Side-chain edits in a nanobody against a DUF503 protein

The nanobody covers a strand near the C-terminus of a DUF503 domain-containing protein from Armatimonadota, along with one face of a neighboring helix. This surface mixes charged and hydrophobic side chains with exposed backbone. All structures and binding effects described here are computed, and none is measured.

Target sequence: MLIGALTVSYRLEGVETLKAKRQVVRGLLDSARNKFRIAAAEVEDLNLIGNVTLGFAAVSNDRRHLASLLQHLKEHLDSRMSYRITELREEVFEV

Starting nanobody: EVQLVESGGGLVQPGGSLRLSCAASGRIFLVFESGWFRQAPGKGRELVASIRWNGRNTYYPDSVEGRFTISRDNAKRMVYLQMNSLRAEDTAVYYCAAANKPGLGDEDIYWGQGTQVTVSS

Folding the sequences together gives this model.
Amino acid sequence: MLIGALTVSYRLEGVETLKAKRQVVRGLLDSARNKFRIAAAEVEDLNLIGNVTLGFAAVSNDRRHLASLLQHLKEHLDSRMSYRITELREEVFEV
Amino acid sequence: EVQLVESGGGLVQPGGSLRLSCAASGRIFLVFESGWFRQAPGKGRELVASIRWNGRNTYYPDSVEGRFTISRDNAKRMVYLQMNSLRAEDTAVYYCAAANKPGLGDEDIYWGQGTQVTVSS
């Protein structure tokens, strides 16, 4: 069984409260979950207003399928906030 | 663990072409930005091409612009450098580099072992 994970960091401009940040984060997580049927959560920087770090995870038995899914996820995230993504890390491993 | 392995170097005549490949392996893939650097004997490493995860944000210094093209295939974890119209001054060891954030000169950069490119008659 393969697990694929993507960690994405964003810089948020014009967001001035933790409440406003949480609404942005909820929108990003929900958009990804609806499109990809993927596990998603905010994983770091929860109390920093200007920064967001999201984690995504999927399972598959097919390495090519998992690679394609992770690529489409990156394209989806890029199309919504391309100039604001500041960090990306991808992991793929067998369990 | 992060592993980068370059290939495709060699000896070529002036005006010739080479295509360098960089294979990323291991559990972690630093996908945000990848690039190629070169180092001639007795000189520092200089950036010759970079590309971001989306395959569209690229950079070339004036010394290679129009002659070198960087591309990537994230599904295969490959980054390529097509080098055309090679000149003697392109002779160097070429290194693949990858990072998880902007700035291929920063502390969070990973390097391959390098591949020799020699342009000589």

Numbering runs sequentially along each chain, without an antibody scheme. Initially, the binder's CDR1 and CDR3 loops meet the target strand, I85 to F93, while CDR2 and framework residue N74 reach the helix. Every edit is in the binder and is made on the current lead, at first the starting design.

The first mutant carries F32->R in CDR1, where the phenylalanine lies against target I85, T86, E87 and L88. It is predicted to bind far more weakly, and no reliable binding position emerges. Arginine probably suits this partly hydrophobic patch poorly, despite the nearby glutamate.

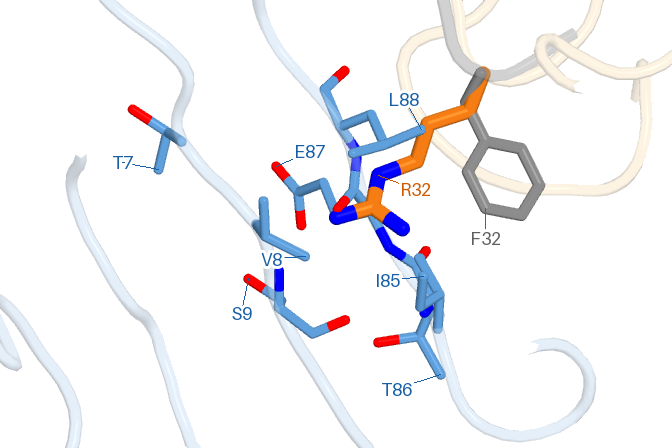
F32->R is overlaid on the earlier pose near target I85 to L88, with the old side chain gray, the new one orange and target residues blue. These views use one predicted model apiece and draw its polar contacts as dashes; a bond that most other predictions lack is treated as absent in the text.

R56->H replaces a CDR2 arginine that forms a salt bridge with target D78. The prediction is essentially unchanged, and the lead stays. H56 makes no lasting target contact, suggesting that this bridge contributes little.

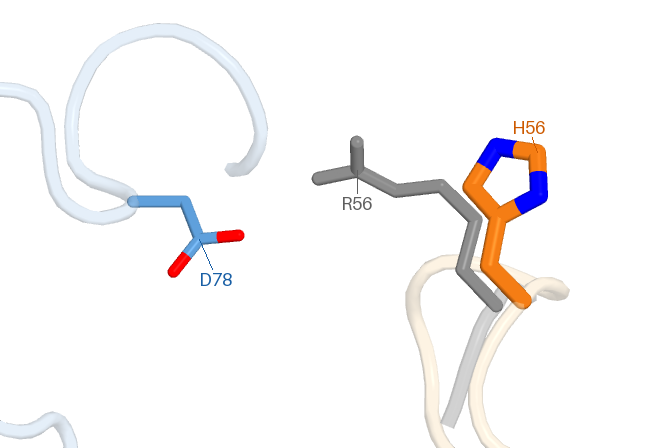
R56->H is shown with target D78.

The next mutant combines F29->Y and F32->Y in CDR1 with I109->V in CDR3. F29 touches target E90 and shares a backbone hydrogen bond with it, F32 covers I85 to L88, and I109 has no steady contact. The combination is predicted to bind more tightly and becomes the current lead. Both tyrosines keep the old contacts, V109 stays clear of the target, and Y32 adds a hydrogen bond to the I85 backbone. That bond is a plausible source of the gain, although no edit is tested alone.

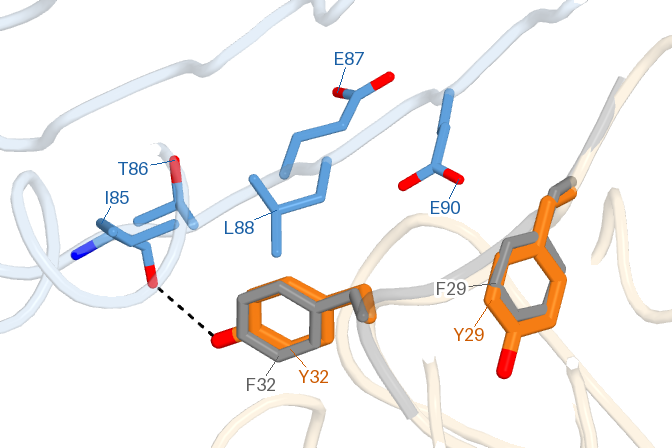
F29->Y and F32->Y are shown with target I85 to L88 and E90.

R27->F in CDR1 comes with K101->H in CDR3. R27 forms a salt bridge with target E91, bonds backbone to backbone with V92 and touches F93, while K101 rests against E87. The calculation strongly disfavors the pair and finds no dependable complex. Both edits remove positive charge beside a glutamate, which may explain the loss.

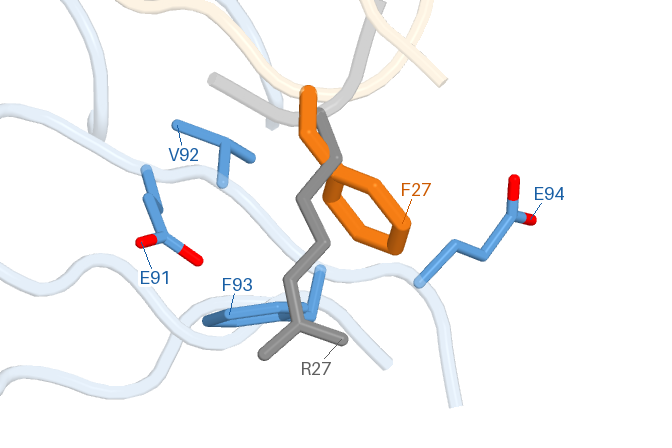
R27->F is shown with target E91 to E94.

N54->R alters a CDR2 residue that only grazes target D78. This mutant comes out far behind in the prediction, with its placement uncertain. Although arginine could in principle pair with D78, its length may be hard to accommodate beside the helix.

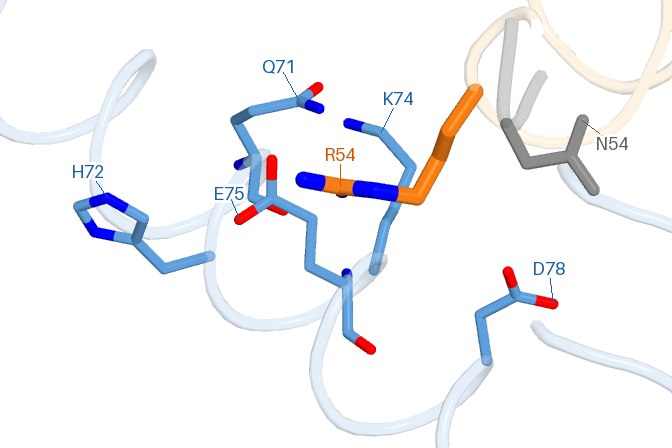
N54->R is overlaid on the earlier pose near target K74, E75 and D78.

Two CDR3 edits follow, N100->Y and P102->N. N100 touches and hydrogen-bonds to target E87 and has a backbone bond with L88, while P102 brushes T86. The pair is predicted to be highly damaging. Y100 keeps the backbone bond and lies against E87 and R89 without the E87 hydrogen bond, and N102 still brushes T86. These modest changes hardly explain the drop, though added bulk or loss of proline's rigidity might contribute.

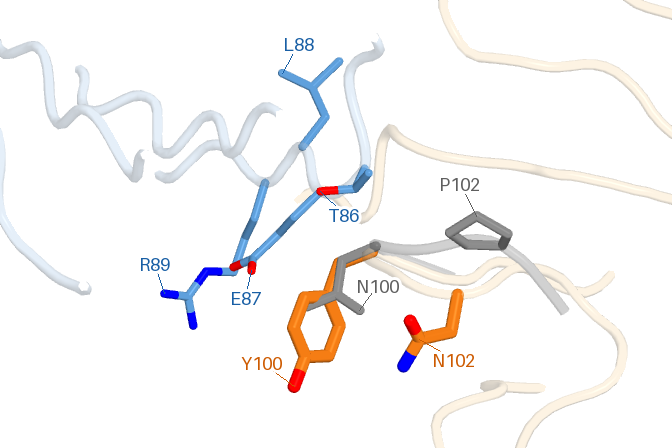
N100->Y and P102->N are shown with target T86 to R89.

Y29->L and Y32->L replace the CDR1 tyrosines, which respectively contact target E90 and the stretch from I85 to L88. The mutant is predicted to bind much worse. L29 retains E90 and reaches V92. L32 keeps I85 and L88 and gains a backbone bond to L88, but loses T86, E87 and the I85 hydrogen bond. Binder L30 takes over target K74 and L88 from V31 and bonds to the E90 backbone, while binder N74 loses its bond to Q71. The loop appears to shift, perhaps because leucine cannot fill the space of a ring.

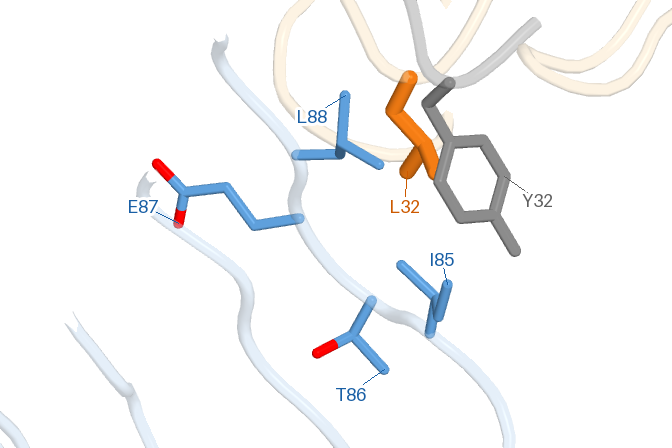
Y32->L is shown with target I85 to L88.

Y29->S is next combined with W53->L and N54->V in CDR2. Y29 contacts target E90, W53 lies against D78, I85 and L88, and N54 skims D78. Predicted binding is far weaker, and the model cannot place the nanobody with confidence. Losing the tryptophan that spans helix and strand is a plausible cause, but the other edits may share responsibility.

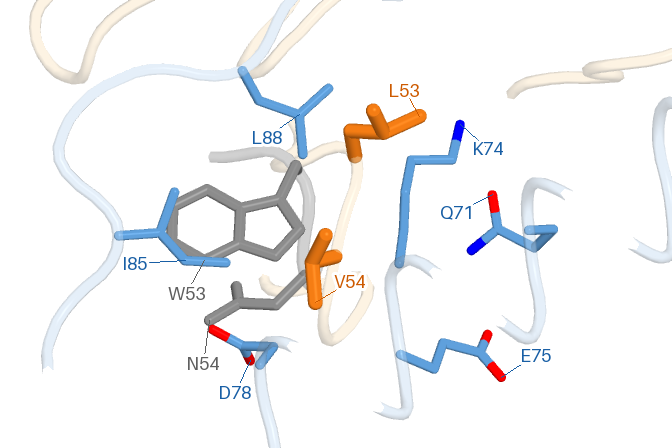
W53->L and N54->V are shown with target K74, D78, I85 and L88.

R27->Y, N100->Q and K101->Y change the residues facing target E91 to F93, E87 and L88, and E87, respectively. The set is heavily disfavored by the calculation, which yields no trustworthy arrangement. Again, two positive charges disappear from beside an acidic strand, a possible reason for the decline.

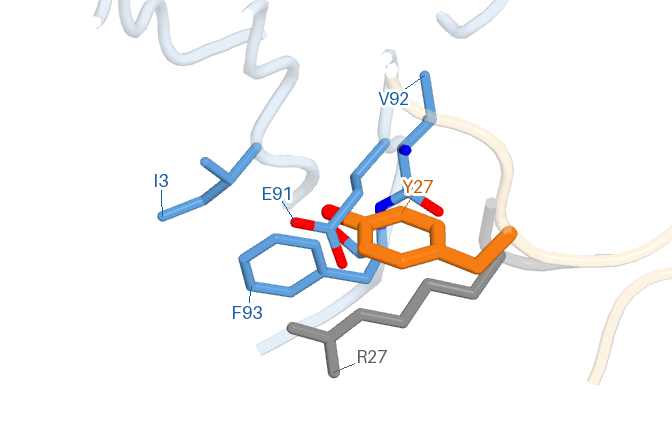
R27->Y is overlaid on the earlier pose near target E91, V92 and F93.

Another mutant joins R27->M, Y32->T and N54->R, altering the salt bridge to target E91, the ring over I85 to L88 and the slight contact with D78. It falls far behind in the prediction and has no well-defined binding position. Since N54->R is predicted to be very damaging alone, this says little about the other two edits.

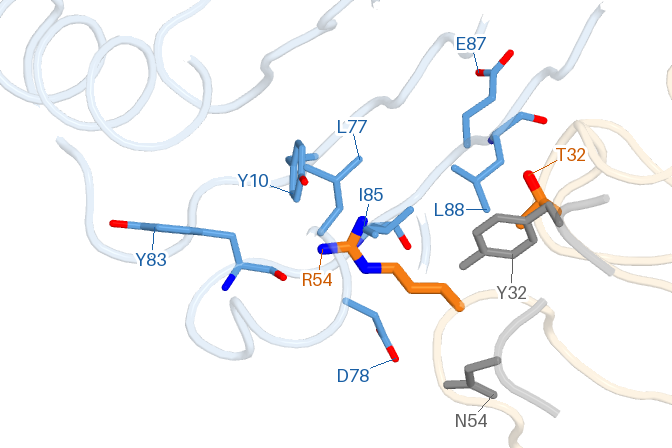
Y32->T and N54->R are overlaid on the earlier pose near target D78, I85, E87 and L88.

I28->L in CDR1 accompanies R56->N and N100->T. I28 touches target R89 and E91, R56 pairs with D78, and N100 bonds to E87 and L88. The edits are predicted to be tolerated, with no clear gain, so none is kept. L28 retains only R89, N56 loses contact, and T100 keeps the L88 backbone bond while trading E87 for R89. Elsewhere, binder Y29 reaches target R63 and V92, L30 meets K74, V31 loses K74 and L88, and binder N74 loses its Q71 bond. The side-chain bonds of R56 and N100 seem dispensable, though the new contacts may compensate.

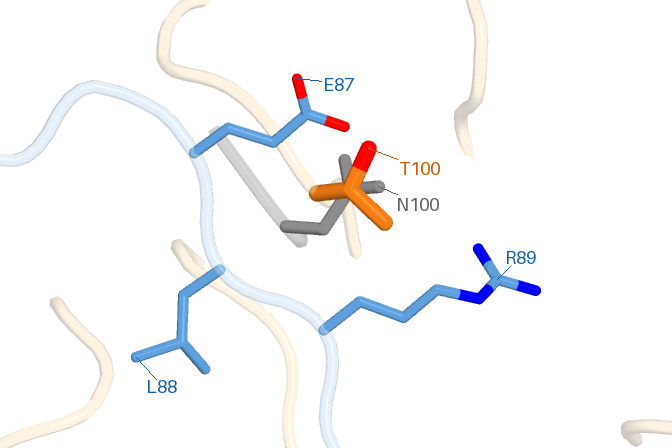
N100->T is shown with target E87, L88 and R89.

R27->H and Y32->L alter the CDR1 residues covering target E91 to F93 and I85 to L88. Binding is predicted to be much worse, and no convincing complex forms. Histidine is short and mostly neutral, and leucine lacks the ring and hydroxyl, so either edit could loosen the loop's hold.

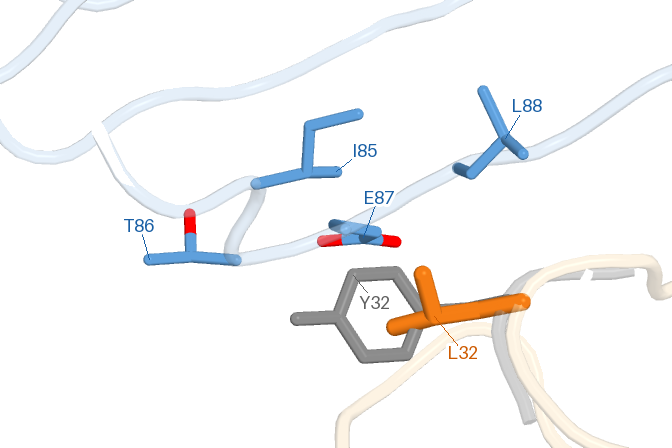
Y32->L is shown with target I85 to L88.

R27->D, V31->I and N100->M come together next. R27 pairs with target E91, V31 in CDR1 touches K74 and L88, and N100 bonds to E87 and L88. The calculation puts this mutant far behind and leaves its orientation unresolved. Aspartate would be expected to repel E91, although the two other edits may also matter.

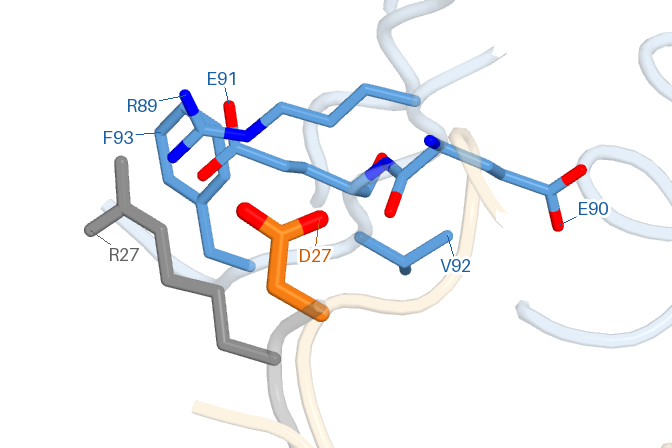
R27->D is overlaid on the earlier pose near target R89 to F93.

L30->P changes a CDR1 residue with no steady target contact. The edit is predicted to be advantageous and enters the current lead. P30 also stays off the target, and binder N100 loses its hydrogen bond and packing with E87, so contacts do not explain the gain. Proline restricts the backbone and may hold CDR1 in a suitable shape.

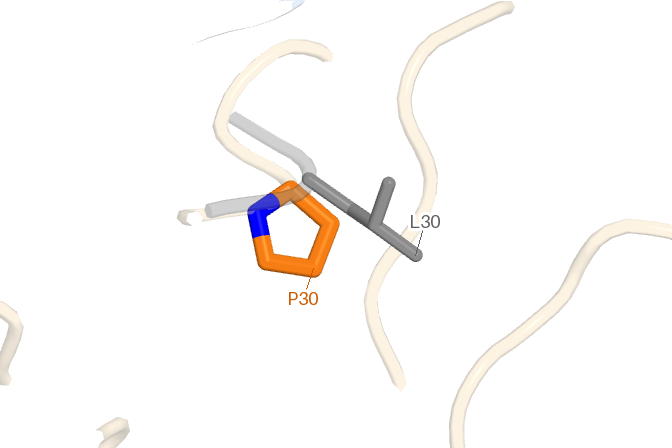
L30->P is shown with no target residue close enough to draw.

I28->S is paired with A99->G in CDR3. I28 lies against target R89 and E91, whereas A99 has no lasting contact. The mutant comes out ahead in the prediction, and both edits are carried forward. S28 only grazes E90 and E91, and G99 makes no steady contact. Binder N100 now touches target R89, while K101 and D108 approach the like charges of R89 and E87, respectively. Smaller side chains may let the loops settle, but the contacts offer no clear explanation.

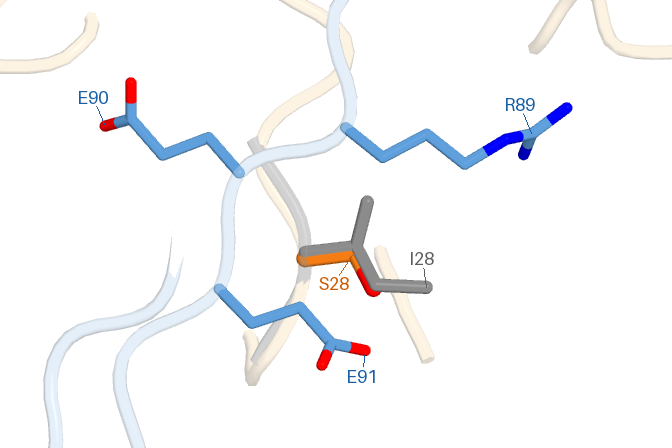
I28->S is shown with target R89, E90 and E91.

G26->V in CDR1 comes with D108->Y in CDR3. G26 brushes target V92, while D108 forms a salt bridge with R89 and sits near E87. The pair is predicted to bind far more weakly, with no reliable placement. Losing the bridge, or replacing a flexible glycine with a branched residue, may outweigh any relief of repulsion from E87.

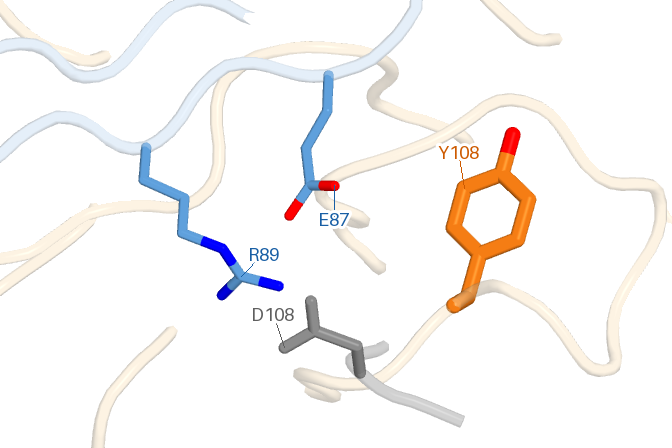
D108->Y is overlaid on the earlier pose near target E87 and R89.

R27->M and P102->S replace the arginine against target E91 to F93 and the proline skimming T86. The calculation strongly disfavors this mutant and does not settle on a complex. Methionine is long but cannot form the salt bridge, and serine may loosen CDR3, so either could be responsible.

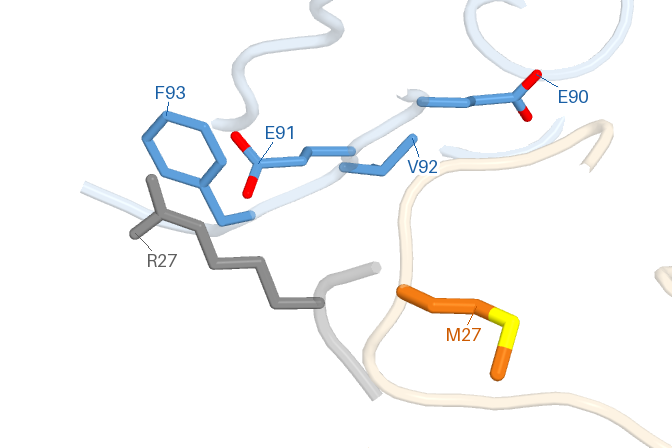
R27->M is overlaid on the earlier pose near target E90 to F93.

The best design overall carries I28->S, F29->Y, L30->P, F32->Y, A99->G and I109->V. It is predicted to bind far better than the starting nanobody, with a confidently modelled interface.

Final nanobody: EVQLVESGGGLVQPGGSLRLSCAASGRSYPVYESGWFRQAPGKGRELVASIRWNGRNTYYPDSVEGRFTISRDNAKRMVYLQMNSLRAEDTAVYYCAAGNKPGLGDEDVYWGQGTQVTVSS

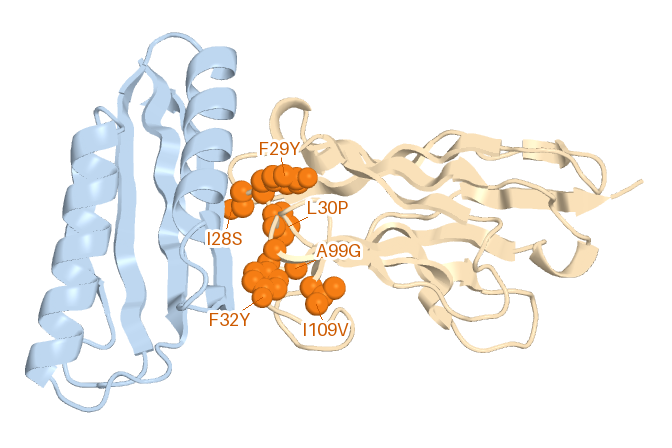
The final complex shows the target in pale blue, the binder in pale orange and side chains that differ from the start as orange spheres.

Against this target, the predictions favor a binder that follows the exposed strand, with backbone hydrogen bonds from positions 27, 29 and 100 to target V92, E90 and L88. They favor arginine at 27 beside target E91, although its replacements always come with other edits. Aromatic side chains at binder positions 32 and 53 cover the hydrophobic I85 and L88, with tyrosine at 32 also bonding to the target backbone and V31 packing alongside. The favored loops have tyrosine at 29, proline at 30 and, as a pair, small residues at 28 and 99. Binder position 100 accepts asparagine or threonine in the combinations tried, and the salt bridge from R56 appears optional. The calculations argue most directly against arginine at binder positions 32 and 54. Less directly, they argue against shrinking the aromatic residues or removing P102 or the charges at 27, 101 and 108.